# Editing a nanobody against an EFTu-like domain

The starting design is a nanobody that lays all three CDR loops across the strands and loops of its target, a translation elongation factor EFTu-like domain-containing protein.

Target: MESWEEEIGQVDHFYSHAHIAGIWLKNGKLKLGDRVHIKGHTTDFEETVTSMQVEHMDVREAKPGMHVGIPVHDKVREHDRVFIIHQ

Starting design: EVQLVESGGGLVQAGGSLRLSCAASGFISGNSWGYWYRQAPGKQRVVVASILGYGVTTYSNSVKGRFTISRDNAKNTVYLQMNSLKPEDTAVYYCARVQIRSFGADEHWGQGTQVTVSS

Every structure and ranking here reflects a computer prediction of the interface, with nothing measured in a lab. Numbering is sequential, not an antibody scheme, and residues are the binder's unless marked as the target's.

Trp33 rests on target Ile20, Ser51, Met52, Gln53 and Pro71. Tyr54 covers target Leu32, Asp58, Val59 and Arg60, while Ile100 meets target Tyr15, Ile20, Gln53 and Gly69.

## Serine 102 to glutamine, aspartate 106 to serine

Problem: What do two polar swaps in CDR3 do?

Solution: The mutant ranks about level, so the start remains the current lead. Position 102 trades a hydrogen bond to target Glu55 for a backbone bond to target His67, which Phe103 releases.

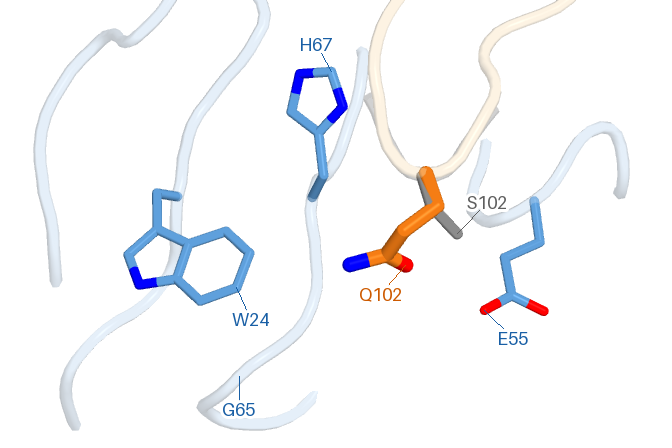
Serine 102 to glutamine (old side chain gray, new orange) near target Glu55 and His67 (blue). Here and below, any dashes link polar atoms that lie close in one sampled model; a bond that most other predictions lack is treated as absent in the text.

## Serine 32 to glycine, tryptophan 33 to tyrosine, serine 102 to aspartate

Problem: How do flexibility, a smaller aromatic and an acid combine?

Solution: They rank far lower, with no reliable placement. Losing tryptophan's broad packing and hydrogen bond to target Asp58 is one plausible cause.

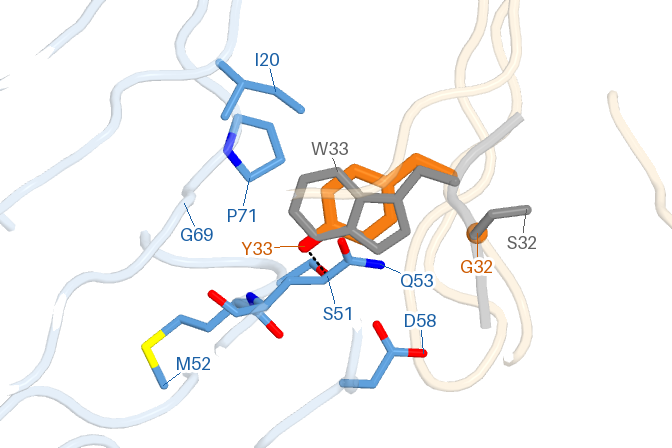
Tryptophan 33 to tyrosine and serine 32 to glycine, with target Ile20 and Gln53.

## Tyrosine 54 to aspartate, valine 98 to tyrosine, glycine 104 to isoleucine

Problem: What if bulk shifts from CDR2 to CDR3?

Solution: This ranks far lower, and its pose is uncertain. Asp54 may repel target Asp58, and the larger residues may crowd CDR3.

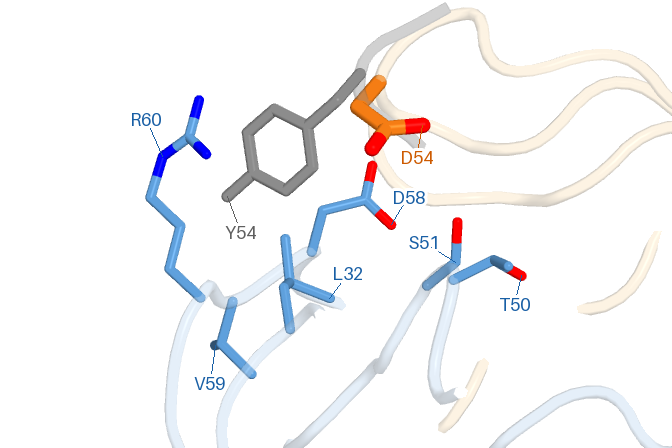
Tyrosine 54 to aspartate, overlaid on the earlier pose, near target Leu32 and Asp58.

## Arginine 101 to serine, serine 102 to lysine

Problem: What follows from moving a positive charge one position?

Solution: The mutant ranks higher and becomes the current lead. Ser101 still touches target His56, Lys102 lies against target Glu55 without serine's hydrogen bond, and Phe103 leaves target His67. These contacts do not explain the gain.

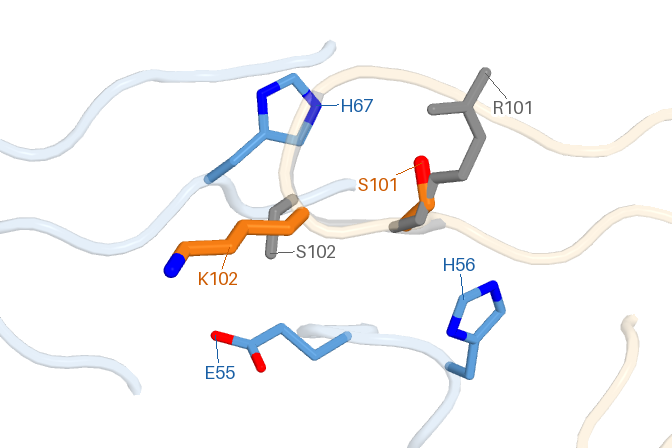
Arginine 101 to serine and serine 102 to lysine, with target Glu55 and His56.

## Glycine 53 to alanine, tyrosine 54 to proline, isoleucine 100 to asparagine

Problem: How do a stiffer CDR2 and a more polar CDR3 fare?

Solution: They rank far lower, without a dependable pose. Proline may distort its loop, and asparagine probably suits target Tyr15 and Ile20 less than hydrophobic isoleucine does.

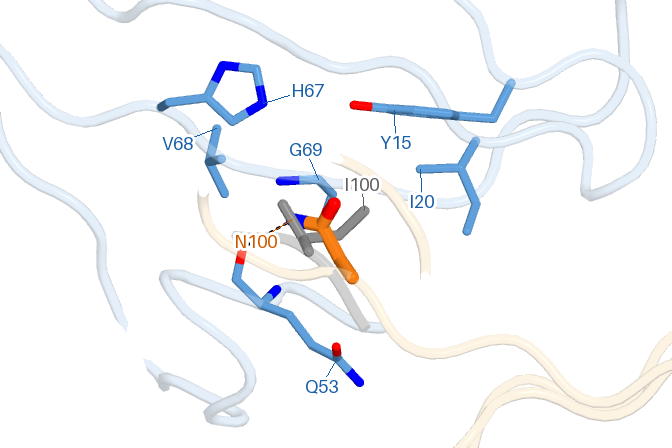
Isoleucine 100 to asparagine, near target Tyr15 and Ile20.

## Valine 98 to alanine, isoleucine 100 to methionine, aspartate 106 to serine

Problem: What about reshaping two hydrophobic residues and removing an acid?

Solution: The result ranks lower. Met100 keeps isoleucine's contacts, but position 98 loses target Ile20 and position 106 its hydrogen bond to target His56. Glu107's new bond to target His17 apparently cannot compensate.

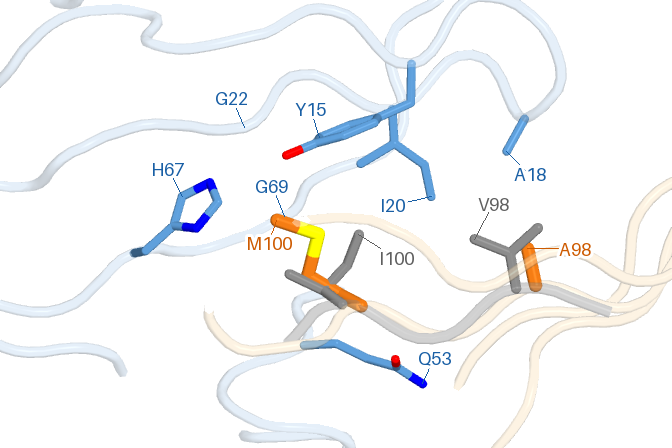
Isoleucine 100 to methionine and valine 98 to alanine, with target Ala18 and Ile20.

## Tyrosine 54 to phenylalanine, glutamine 99 to serine, isoleucine 100 to valine

Problem: What does trimming three side chains do?

Solution: It ranks higher, and all three edits carry forward. Phe54 keeps the ring's packing without the hydrogen bond to target Asp58, suggesting the hydroxyl is dispensable. Ser99 adds a hydrogen bond to target His56. Val100 retains its backbone bonds and still meets target Tyr15 and Ile20.

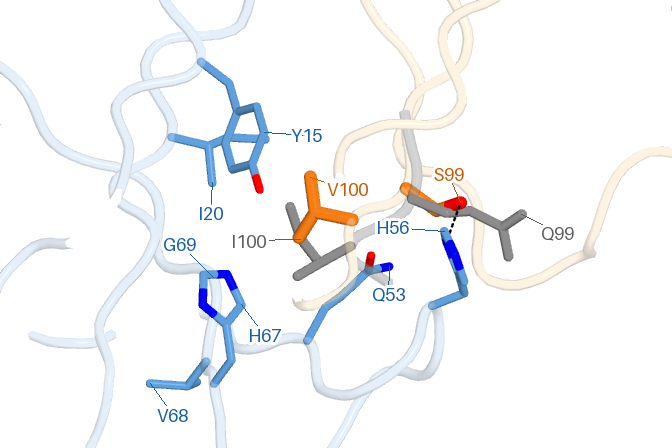
Isoleucine 100 to valine and glutamine 99 to serine, with target Ile20 and His56.

## Tryptophan 33 to leucine, phenylalanine 54 to aspartate

Problem: What happens when two aromatics are replaced?

Solution: The mutant ranks far lower and cannot be placed confidently. Both rings cover broad patches that smaller residues probably cannot fill.

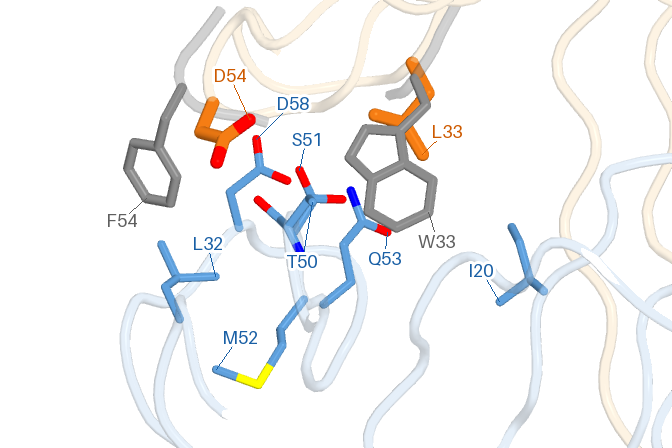
Tryptophan 33 to leucine and phenylalanine 54 to aspartate, overlaid on the earlier pose, near target Ile20 and Leu32.

## Phenylalanine 54 to glycine, valine 56 to isoleucine, valine 100 to isoleucine

Problem: How does exchanging a ring for two methyl groups fare?

Solution: It ranks far lower. Gly54 loses the patch around target Leu32, the likeliest cause, since position 56 remains peripheral and Ile100 keeps its main contacts.

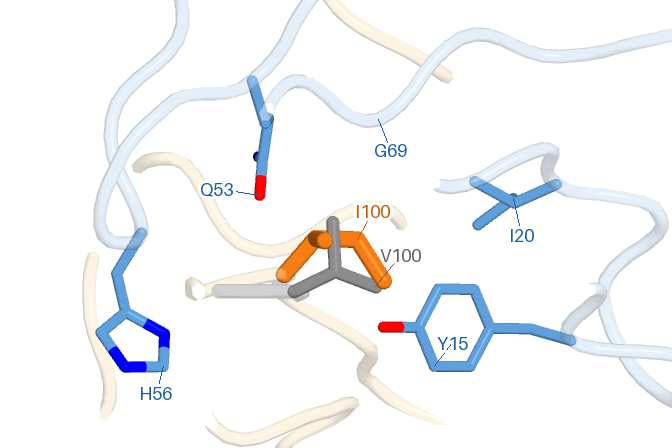
Valine 100 to isoleucine, near target Tyr15 and Ile20.

## Phenylalanine 54 to glycine, threonine 58 to isoleucine, serine 99 to asparagine

Problem: And the same glycine with different partners?

Solution: Again the mutant ranks far lower. Ile58 only grazes target Pro71, and Asn99 bonds to the backbone of target His56. Gly54 again makes no lasting contact, which points toward the missing ring.

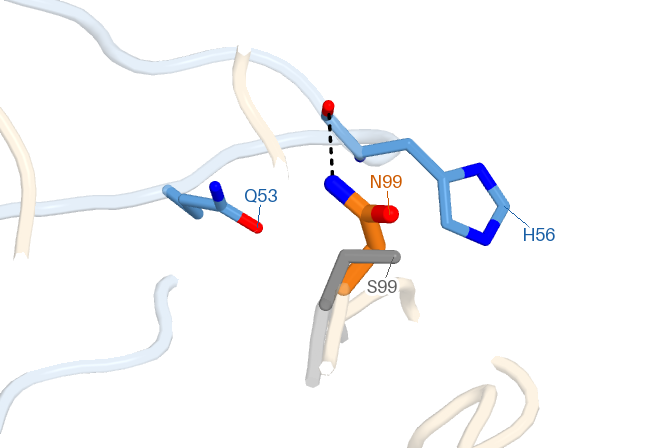
Serine 99 to asparagine, near target Gln53 and His56.

## Asparagine 31 to serine, leucine 52 to arginine, lysine 102 to glycine

Problem: What if positive charge moves from CDR3 to CDR2?

Solution: Ranking higher, this mutant becomes the current lead. Arg52 preserves leucine's packing against target Ser51 and Pro71 and adds hydrogen bonds to target Thr50 and Ser51. Its long stem and polar tip plausibly suit this patch, though the other edits may contribute. Ser31 keeps its backbone bond to target Gln53, and Phe103 regains target His67 as position 102 shrinks.

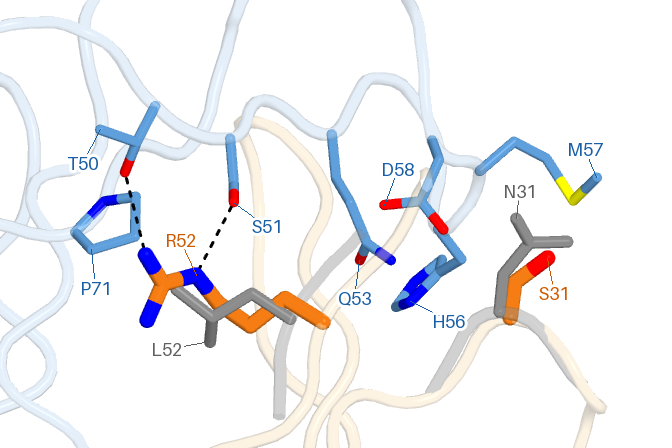
Asparagine 31 to serine and leucine 52 to arginine, with target Thr50, Ser51 and Gln53.

## Serine 31 to tyrosine, valine 98 to leucine, phenylalanine 103 to valine

Problem: What does redistributing bulk do?

Solution: The rank is essentially unchanged, and the current lead stays. Tyr31 adds contact with target Asp58, Leu98 loosens from target Ala18, and Val103 still reaches target His67. The changes may offset one another.

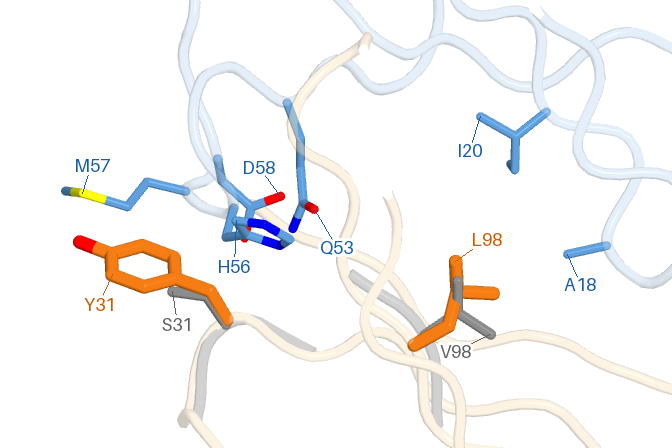
Serine 31 to tyrosine and valine 98 to leucine, with target Ala18 and Met57.

## Arginine 52 to serine, phenylalanine 54 to aspartate

Problem: How do small polar residues fare in CDR2?

Solution: This pair ranks far lower. Ser52 loses arginine's hydrogen bonds. Asp54 gives up most of the ring's packing and sits beside target Asp58, where like charges probably repel.

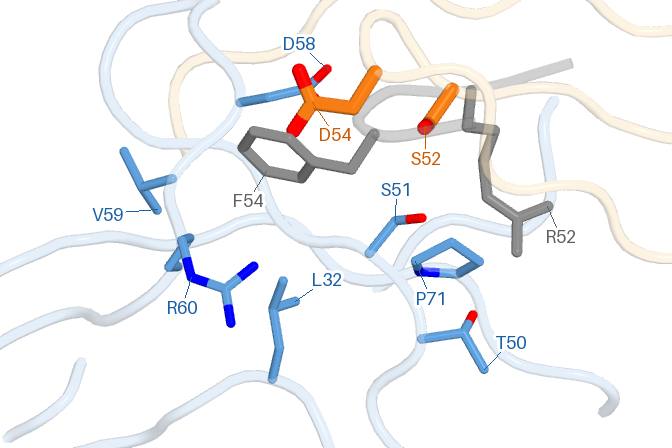
Phenylalanine 54 to aspartate and arginine 52 to serine, with target Ser51 and Asp58.

## Phenylalanine 54 to tryptophan, serine 99 to asparagine, glutamate 107 to histidine

Problem: What comes of three larger side chains?

Solution: They rank far lower, for no obvious reason in the contacts. Trp54 touches the same residues as phenylalanine, and position 107 stays marginal. Asn99 shifts its bond to the backbone of target His56, and Val98 loses target Ala18.

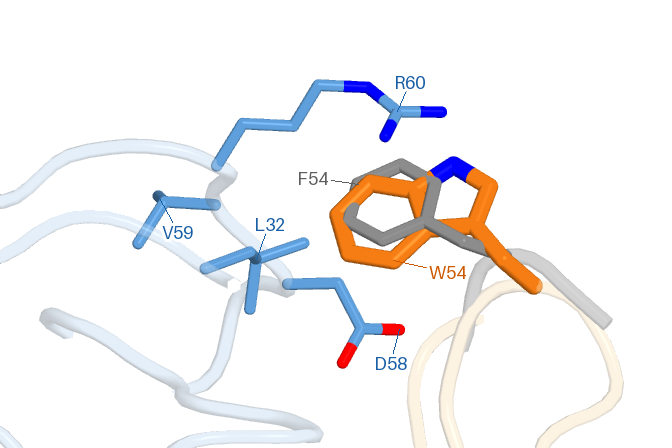
Phenylalanine 54 to tryptophan, near target Leu32 and Arg60.

## Tyrosine 35 to valine, glycine 102 to serine, aspartate 106 to serine

Problem: What happens when lightly engaged positions change?

Solution: The mutant ranks far lower. Ser102 bonds to target Glu55, but Phe103 and Gly104 lose their contacts, Ser106 loosens from target His56, and Val35 has no stable contact. The replaced residues may help hold CDR3 in position.

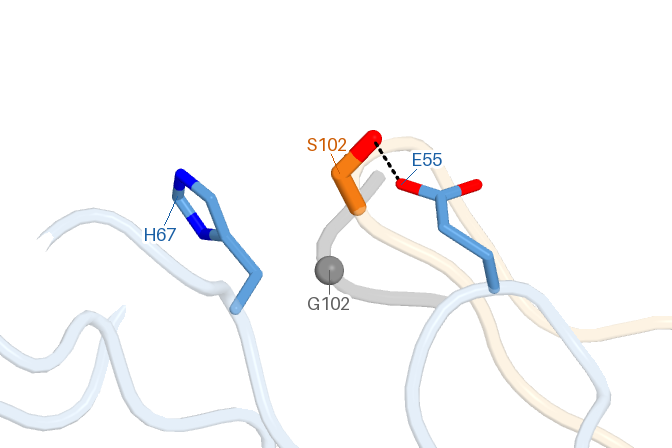
Glycine 102 to serine, near target Glu55 and His67.

## Serine 31 to glycine, glycine 53 to serine, serine 99 to alanine

Problem: What if one hydroxyl arrives and two leave?

Solution: The combination ranks far lower. Ser53 gains hydrogen bonds to target Ser51, Met52 and Asp58, yet Arg52 loses its own. Ala99 cannot keep serine's bond to target His56, and Gly31 leaves target Met57. The losses seem to outweigh the gains.

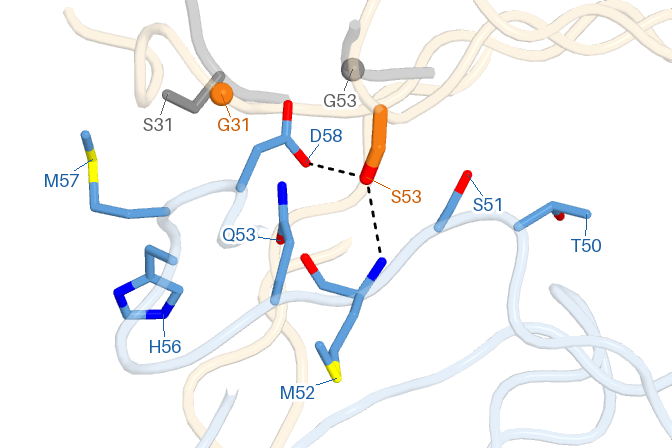
Glycine 53 to serine and serine 31 to glycine, with target Ser51 and Asp58.

## What this target wants

The best design, ranking far higher than the start, carries Ser31, Arg52, Phe54, Ser99, Val100, Ser101 and Gly102.

Final design: EVQLVESGGGLVQAGGSLRLSCAASGFISGSSWGYWYRQAPGKQRVVVASIRGFGVTTYSNSVKGRFTISRDNAKNTVYLQMNSLKPEDTAVYYCARVSVSGFGADEHWGQGTQVTVSS

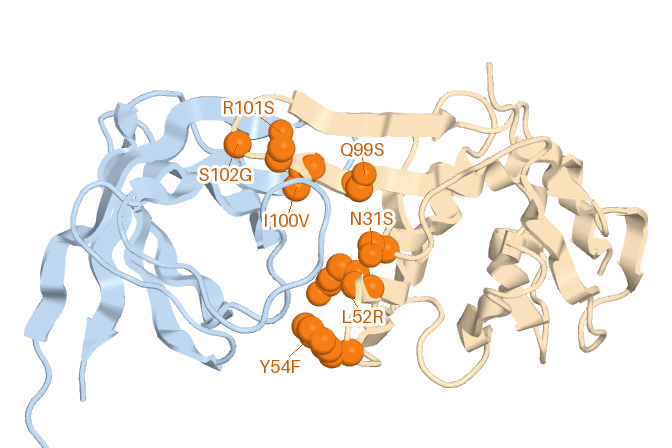
The final complex, target pale blue and binder pale orange, with changed side chains as orange spheres.

The predictions favor two aromatic anchors: Trp33 over target Ile20 and Pro71, and Phe54 against target Leu32 and Arg60. They favor a hydrophobic residue such as valine at 100, its backbone bonded to target Gln53 and His56. Around these, Arg52 bonds to target Thr50 and Ser51, while Ser99 and Asp106 engage target His56.

They disfavor mutants that replace Trp33, make position 100 polar, or put aspartate, glycine, proline or even tryptophan at 54. New hydrogen bonds appear to help little when existing contacts are lost. Because every mutant combines edits, each single-position preference remains an inference.